# Redesigning a minibinder against immunodominant antigen B

The target was immunodominant antigen B from the Terrabacteria group.

Target sequence: MNKKTKSIIASTLAFGTLLSASASVAPVINHTAHASTTQQHQSAYYTYKGNAGYDAKFTLDKNFKNAIKAGNVTFNGIKIAPTQSTQTVIKSDQLFRQYDKKSKKASLVDIPLKKQLKLTDLQKSYGKDLKKVDNGKNNTTGIYYYQPKKNGEAVWFDASKGKIDRIVIGYEKTKVAIQKDKTMDKIK

Starting binder: MKKYRPIGFDPIGVEITDELIELAKEVVKVAEEEINKTEFKKEEDDGFPSAFAKLGNYIIEIALIIGDIFLVQLMTKDGKTLFYLQLREKDEDD

This is the structural model for those sequences.
């Protein structure tokens, strides 16, 4: 049953709910991941190109953290900023939610990790700035997040048994993120 | 047979109800079965290797995103997405 998977992809594009990207699904990062950042608060920015699921160490970079604080992060040409769109697109190995094609902005970028981060490395890097959502469970599973400004851009890290499965960056209320996590637990 | 676990869930314009959760569980089971019987192979064309399955009047699209991680989309037959799931292969620790 493997001879015509290409035609299925074309069918998906007809509905406009899922964009095919030219990015490889192979295990390697197909482009050099670079951050072009300044070290100043208001001018801080971070631009990432290519696949991210094999190289999530960018989240440990001080320049990335400064860019989150400044609200100035771009993935694959899409700036992460609040939109009113209801569209979802995939580019590279990333899911962009509330993507506004006209402005090339998305409220969220969702990055599943094939090469998982260790929670302990994340905790070491972020220190007290890394918060945990209290879920009544042990401290190796659940949602951890970095949100340096109230109501500002945030990074959510989904931990399972001390490893990070997925990273979500952008503008989502913590209450909504918790509800999605609880629902996912029930689906298991 | 390889087993899969959800690592992401994103409902699209629908309320999370017990019925939706039960539907999502069935979607995981159907997607897992389809993944195990389908060879997902990157061709020289653009796009993600993918497969389709049916669940009643719904359509399930399963796309290989990165490594062994799949994006699964549940759609009505007129093409409206109800939710996305992201599935990851269970390792030996699970």
């Amino acid at each position: 049953m493997n001879k015509k998977t290409k035609s299925i992809i074309a069918s998906t594009l007809a509905f406009g709910t899922l964009l095919s990207a030219s990015a490889s699904v192979a295990p390697v990062i197909n482009h050099t991941a670079h951050a072009s950042t300044t070290q100043q608060h208001q001018s801080a920015y971070y631009t990432y190109k290519g696949n991210a699921g094999y190289d999530a160490k960018f989240t440990l970079d001080k320049n990335f953290k400064n860019a989150i604080k400044a609200g100035n992060v771009t993935f694959n040409g899409i700036k992460i900023a609040p939109t009113q769109s209801t569209q979802t697109v995939i580019k590279s190995d990333q899911l962009f939610r509330q993507y506004d094609k006209k402005s090339k902005k998305a409220s969220l970028v969702d990055i599943p990790l094939k090469k998982q981060l260790k929670l302990t490395d994340l905790q070491k890097s972020y220190g007290k700035d890394l918060k945990k959502v209290d879920n009544g469970k042990n401290n190796t599973t659940g949602i951890y997040y970095y949100q340096p400004k109230k109501n500002g851009e945030a990074v959510w890290f989904d931990a399972s048994k001390g490893k990070i499965d997925r990273i979500v960056i952008g503008y989502e209320k913590t209450k909504v993120a918790i509800q999605k996590d609880k629902t996912m637990d029930k689906i298991k | 047979m390889k087993k899969y676990r959800p690592i992401g869930f994103d409902p699209i314009g629908v309320e999370i109800t017990d019925e939706l959760i039960e539907l999502a569980k069935e979607v995981v089971k159907v997607a897992e079965e389809e993944i195990n019987k389908t060879e997902f192979k990157k061709e020289e064309d653009d796009g993600f290797p993918s497969a389709f399955a049916k669940l009643g009047n719904y359509i399930i699209e399963i796309a290989l995103i990165i490594g062994d991680i799949f994006l699964v989309q549940l759609m009505t037959k007129d093409g409206k997405t109800l939710f996305y799931l992201q599935l990851r292969e269970k390792d030996e620790d699970d």

Nothing here was measured: all structures and effects on binding were predicted.

## Mutant 1

The binder received p.Ile12Gln and p.Glu43Asp, at loop residues that only grazed target Thr88 and Thr5, respectively. The takeaway was that predicted binding held steady, and neither swap was kept. Gln12 still grazed Thr88 and Asp43 made no lasting contact, suggesting that both positions were peripheral.

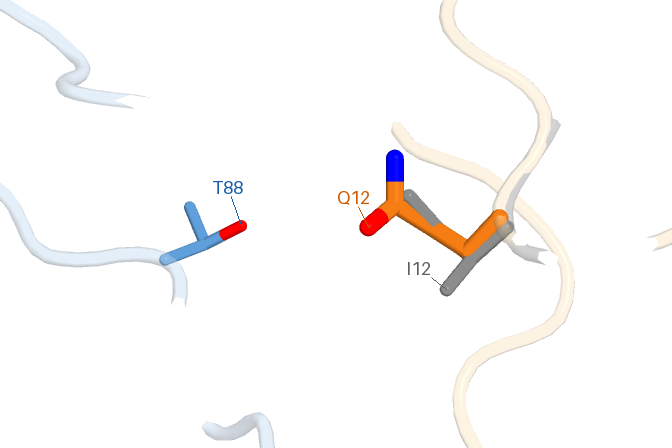
Swap p.Ile12Gln beside target Thr88, with the old side chain gray, the new one orange and the target blue. In every panel, a dashed line is a polar contact in that particular model; the description keeps to bonds found in a majority of the models.

## Mutant 2

The swaps p.Phe52Tyr and p.Gln86Phe altered two binder strands. Phe52 had brushed target Ser11, and Gln86 had hydrogen-bonded to target Asp110. This variant was predicted to bind more strongly and became the running best.

In a shifted pose, Tyr52 lay against target Thr5 and Ile9, while Phe86 covered Leu95, Asp110 and Pro112. Binder Asp10 gained a salt bridge to Arg166, though binder Arg88 lost its bridge to Asp165. Covering the nonpolar Leu95 and Pro112 plausibly outweighed an exposed hydrogen bond, but the swaps were not separated.

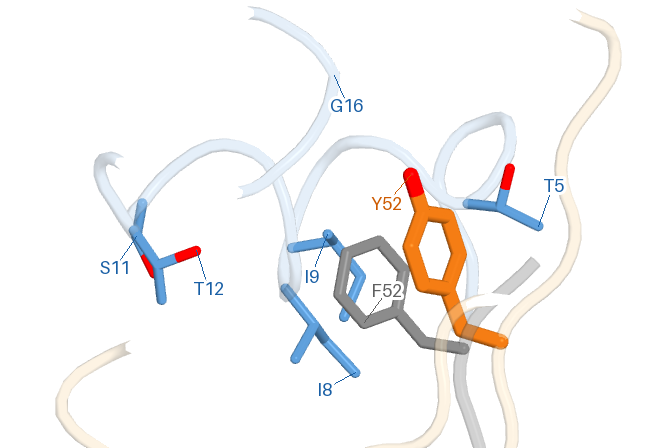
Swap p.Phe52Tyr near target Thr5, Ile9 and Ser11.

## Mutant 3

Next came p.Pro11Val, p.Phe86Leu and p.Asp94Leu. Binder Pro11 had rested against target Lys180, Phe86 had covered the Leu95 patch, and Asp94 had skimmed Lys161. Modelled binding was preserved, leaving the running best unchanged. Val11 only brushed target Arg97 and Leu94 was free, but Leu86 retained Leu95 and Pro112. Position 86 apparently needed hydrophobicity more than a ring.

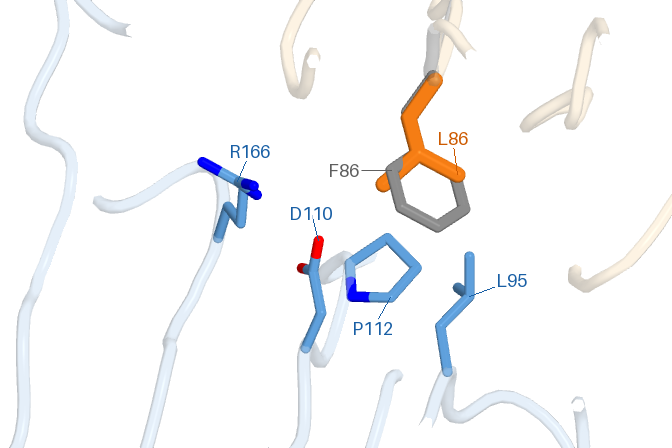
Swap p.Phe86Leu among target Leu95, Asp110, Pro112 and Arg166.

## Mutant 4

This mutant paired p.Glu61Tyr with p.Arg88Asn, both on binder strands. Glu61 had grazed target Phe15, while Arg88 had hydrogen-bonded to the backbone of target Leu113 and Lys114 and leaned on Gln116. The pair was predicted to impair binding. Neither new residue held a contact, and binder Ile69 lost Leu113. Asparagine was probably too short to replace arginine.

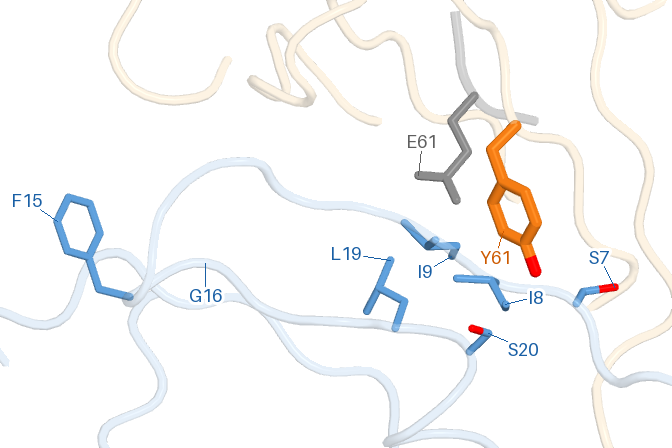
Swap p.Glu61Tyr near target Phe15, Gly16 and Leu19.

## Mutant 5

Three binder loop swaps followed: p.Glu43Asp, p.Gly67Leu and p.Asp94Glu. Glu43 had lightly touched target Lys6, Gly67 Tyr54 and Lys114, and Asp94 Lys161. Against the running best, the variant ranked lower for predicted binding.

Leu67 reached target Lys114, but binder Ile65 and Ile69 lost Asp93 and Leu113, respectively. Asp43 and Glu94 made no lasting contacts. Since those two positions had tolerated change, I suspected that the turn needed glycine's flexibility.

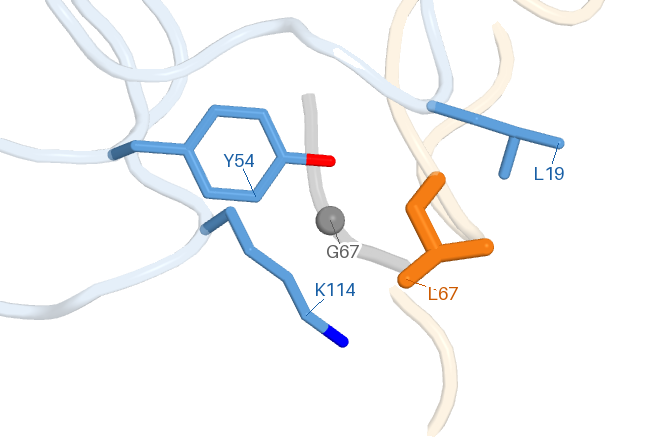
Swap p.Gly67Leu near target Tyr54 and Lys114.

## Mutant 6

The swaps p.Gly8Gln, p.Phe9Asp and p.Ile16Ser fell in the binder's first strand and the following loop. Gly8 had skimmed target Arg166 and Met184. Phe9 had nestled against Thr183, Met184 and Ile187 of a target helix, and Ile16 against Gln179 and Thr183.

Here the takeaway was a steep fall in predicted binding, with no reliable placement of the binder. Putting polar groups against that largely nonpolar helix face was a likely cause, as was crowding at position 8.

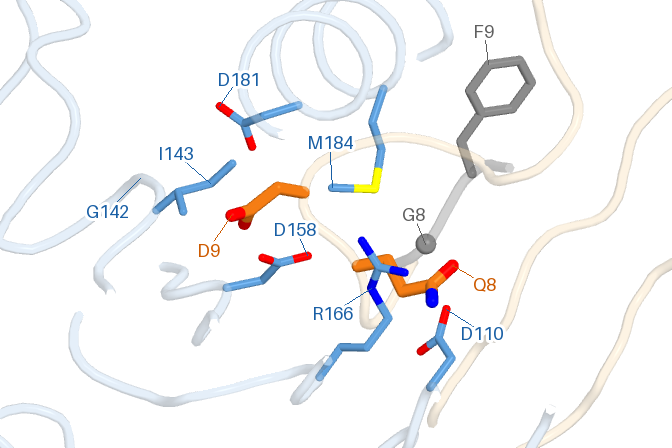
Swaps p.Phe9Asp and p.Gly8Gln laid onto the earlier pose, near target Arg166 and Met184.

## Mutant 7

This mutant combined p.Lys25Asp, p.Glu61Ile and p.Arg88Asp. Lys25, on the binder's first helix, had touched target Ile187, Glu61 had grazed Phe15, and Arg88 had held the Leu113–Lys114 backbone. The variant was expected to bind less strongly.

The pose shifted, with Asp25 hydrogen-bonding to the target's Lys188 backbone, Ile61 meeting Ile9 and Leu13, and Asp88 forming a salt bridge with Lys114. These gains apparently could not replace arginine's backbone bonds.

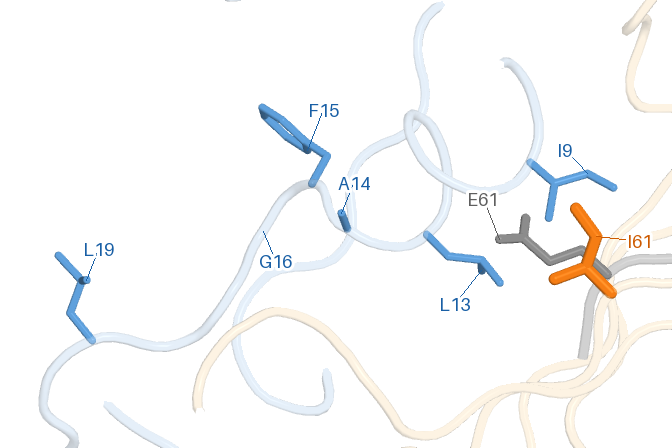
Swap p.Glu61Ile beside target Ile9, Leu13 and Phe15.

## Mutant 8

Here the swaps were p.Ile16Tyr, p.Lys42Arg and p.Arg88Glu. Binder Ile16 had contacted target Gln179 and Thr183, Lys42 had brushed Ser24, and Arg88 had bound the Leu113 loop. Computed binding was diminished. In a shifted pose, Tyr16 added target Lys180, Arg42 was free, and Glu88 only skimmed Lys114 and Gln116. A carboxylate cannot donate hydrogen bonds to backbone carbonyls, which may explain the loss.

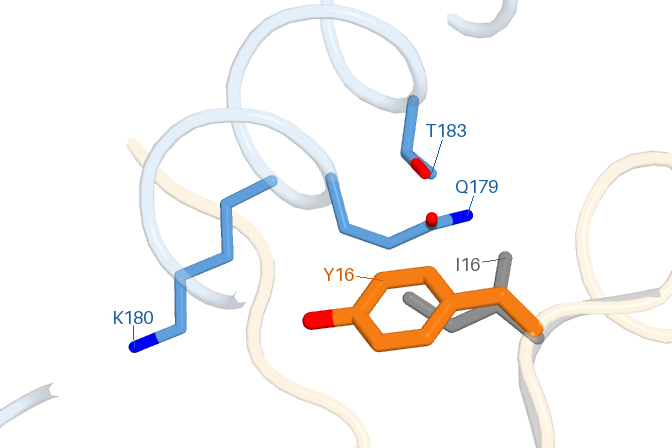
Swap p.Ile16Tyr against target Gln179, Lys180 and Thr183.

## Mutant 9

The swaps p.Ile7Leu, p.Ile66Leu and p.Tyr84Ala changed three binder strands. Ile7 had touched target Asp165 and hydrogen-bonded through backbone to Arg166. Ile66 had contacted Gly53, Tyr54 and Asp93, and Tyr84 had covered Leu95. Together they were predicted to impair binding.

Leu7 stayed against its neighbours without the hydrogen bond, Leu66 added target Lys114, and Ala84 reached nothing. Uncovering Leu95 or loosening the first strand could each have been responsible.

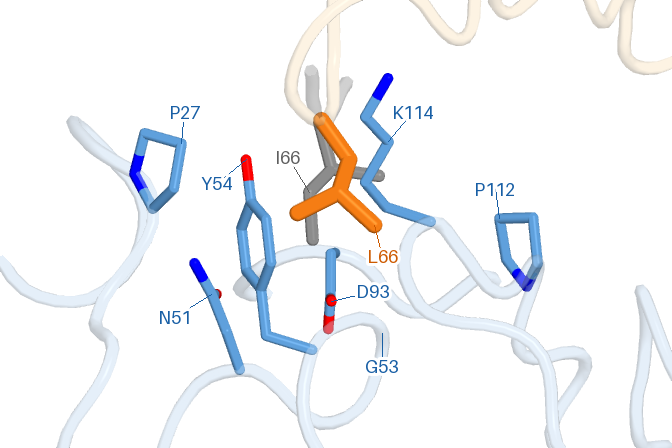
Swap p.Ile66Leu near target Gly53, Tyr54, Asp93 and Lys114.

## Mutant 10

This mutant carried p.Arg5Gln, p.Asp68Val and p.Gln73Leu. Binder Arg5 and Asp68 had formed salt bridges with target Asp165 and Lys114, respectively, while Gln73 had grazed Ala14. It ranked far below the running best for predicted binding, and its pose was too uncertain to interpret. Removing the complementary charges seemed the likeliest cause.

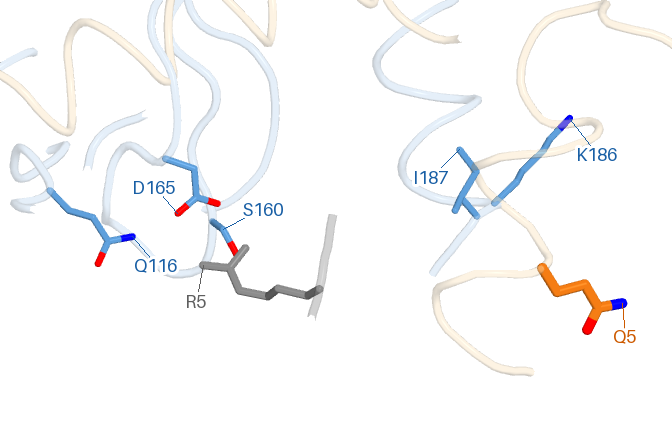
Swap p.Arg5Gln laid onto the earlier pose, near target Asp165.

## Mutant 11

The swaps p.Ile16Val and p.Ile69Asn replaced two binder isoleucines. Ile16 had touched target Gln179 and Thr183, and Ile69, on the fourth strand, had lain along Pro112, Leu113 and Lys114. The upshot was that predicted binding deteriorated sharply. Val16 kept only Thr183, and Asn69 only hydrogen-bonded to the Leu113 backbone. That bond was probably a poor exchange for hydrophobic packing, although the shorter valine may have contributed.

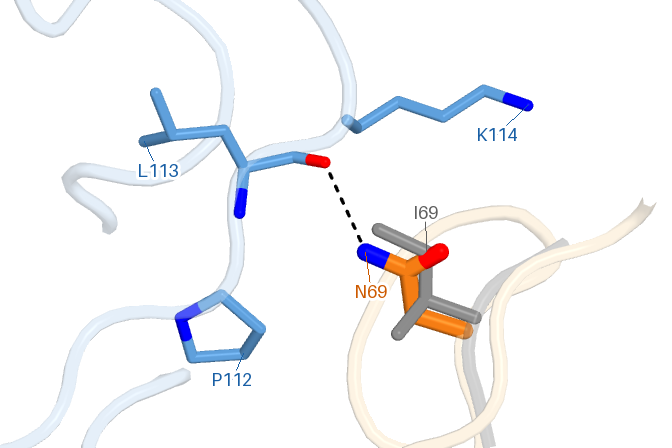
Swap p.Ile69Asn beside target Pro112, Leu113 and Lys114.

## Mutant 12

Next were p.Asp10Leu, p.Tyr84His and p.Arg88Ser. Binder Asp10 had formed salt bridges with target Arg97, Arg166 and Lys180, despite the nearby Asp110. Tyr84 had covered Leu95, and Arg88 had held the Leu113 loop. The variant was predicted to bind less strongly.

The pose moved, with Leu10 against target Leu95, Arg97 and Asp110, His84 against Thr88 and Leu95, and Ser88 out of reach. Leucine could not balance the basic cluster, though losing Arg88 offered an equally good explanation.

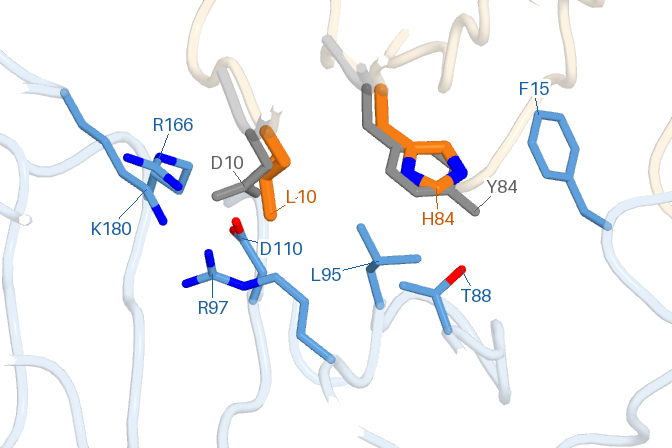
Swaps p.Asp10Leu and p.Tyr84His near target Thr88, Leu95, Arg97, Arg166 and Lys180.

## Mutant 13

This mutant paired p.Phe86Lys with p.Asp94Trp. Binder Phe86 had covered target Leu95, Asp110 and Pro112, and Asp94 had skimmed Lys161. Modelled binding weakened. In a shifted pose, Trp94 leaned on Lys161, while Lys86 bridged to Asp110 but left Leu95 and approached the like-charged Arg166. The salt bridge probably did not repay that repulsion and lost packing.

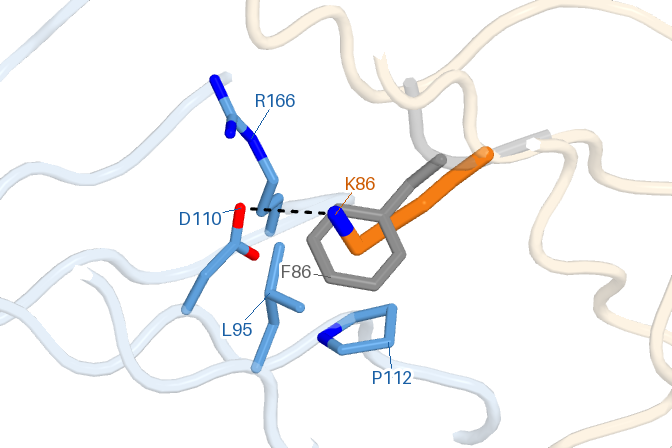
Swap p.Phe86Lys among target Leu95, Asp110, Pro112 and Arg166.

## Mutant 14

The swaps were p.Ile21Tyr and p.Arg88Met. Ile21, on the binder's first helix, had touched target Lys186, and Arg88 had bonded to the Leu113–Lys114 backbone. The pair was expected to impair binding. As the pose shifted, Tyr21 added target Thr183, Met88 merely rested on Lys114, and binder Phe86 lost Leu95. Length without hydrogen-bond donors seemed insufficient at position 88.

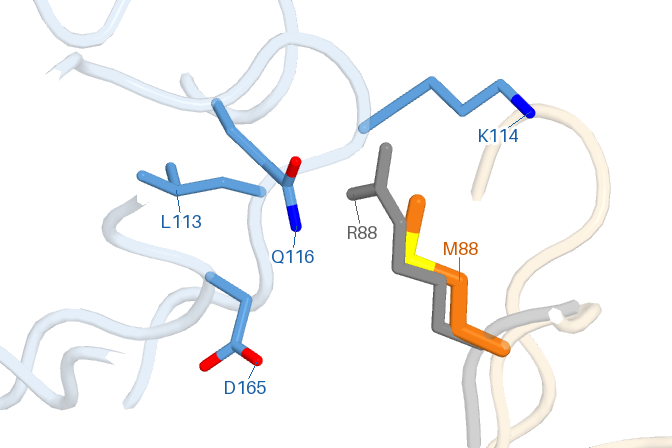
Swap p.Arg88Met near target Leu113, Lys114, Gln116 and Asp165.

## Mutant 15

This mutant combined p.Phe48Tyr, p.Ile66Leu and p.Gln73Glu. Binder loop residue Phe48 had contacted target Ile90, Ile66 had touched Gly53, Tyr54 and Asp93, and Gln73 had grazed Ala14. It ranked above the running best for predicted binding and replaced it.

In a shifted pose, Tyr48 kept target Ile90 and hydrogen-bonded to the Ser92 backbone. Leu66 added Asn51, and Glu73 made no lasting contact. Binder Arg88 regained its bridge to Asp165 while releasing the Lys114 backbone. Adding a polar bond without sacrificing packing plausibly helped, but no swap was isolated, and Leu66 had also appeared in the unfavourable mutant 9.

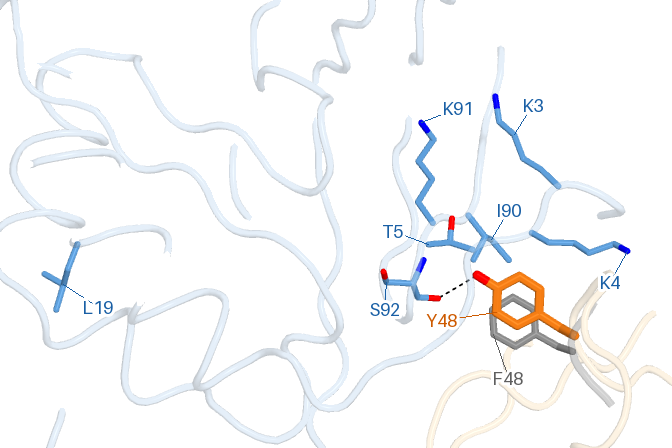
Swap p.Phe48Tyr beside target Ile90, Lys91 and Ser92.

## Mutant 16

The swaps p.Asp45Glu and p.Phe86Gln changed a binder loop residue with no lasting contact and a ring that had covered target Leu95, Asp110, Pro112 and Arg166. The takeaway was a large drop in predicted binding.

The pose shifted, and Gln86 hydrogen-bonded to Asp110 and kept Pro112, but both it and binder Tyr84 lost Leu95. Because Glu45 remained free, losing the hydrophobic residue at 86 was the probable cause.

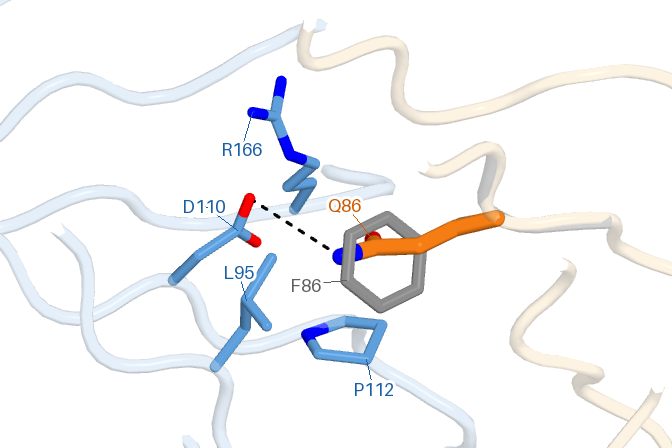
Swap p.Phe86Gln among target Leu95, Asp110, Pro112 and Arg166, with the old binder laid onto the new pose.

## What the predictions favoured

Mutant 15 was the best overall, carrying p.Phe48Tyr, p.Phe52Tyr, p.Ile66Leu, p.Gln73Glu and p.Gln86Phe. It was predicted to bind far better than the starting design, with a confidently modelled interface.

Final binder: MKKYRPIGFDPIGVEITDELIELAKEVVKVAEEEINKTEFKKEEDDGYPSAYAKLGNYIIEIALILGDIFLVELMTKDGKTLFYLFLREKDEDD

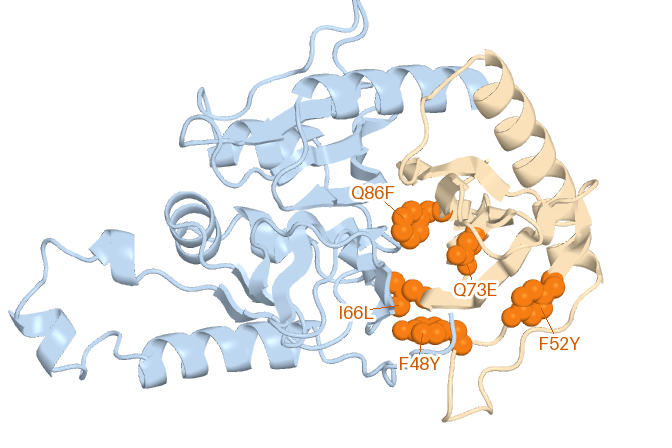
The final complex, with the target pale blue, the binder pale orange and the changed side chains as orange spheres.

The predictions favoured hydrophobic cover over target Leu95 and Pro112, supplied by binder Phe86 (or leucine), Tyr84 and Ile69. They also favoured nonpolar Phe9 and Ile16 against the target helix from Gln179 to Ile187. The best design added Tyr48 at target Ile90 and Ser92, and Leu66 beside Tyr54.

Around this packing, the preferred charges were binder Asp10 facing target Arg97, Arg166 and Lys180, Asp68 facing Lys114, and Arg5 and Arg88 facing Asp165. Every mutant lacking Arg88, which also bonded to the Leu113 backbone, fared worse, although each carried other swaps. The predictions argued against removing those charges, enlarging Gly67, or trading hydrophobic cover at positions 9, 69 and 86 for polar side chains.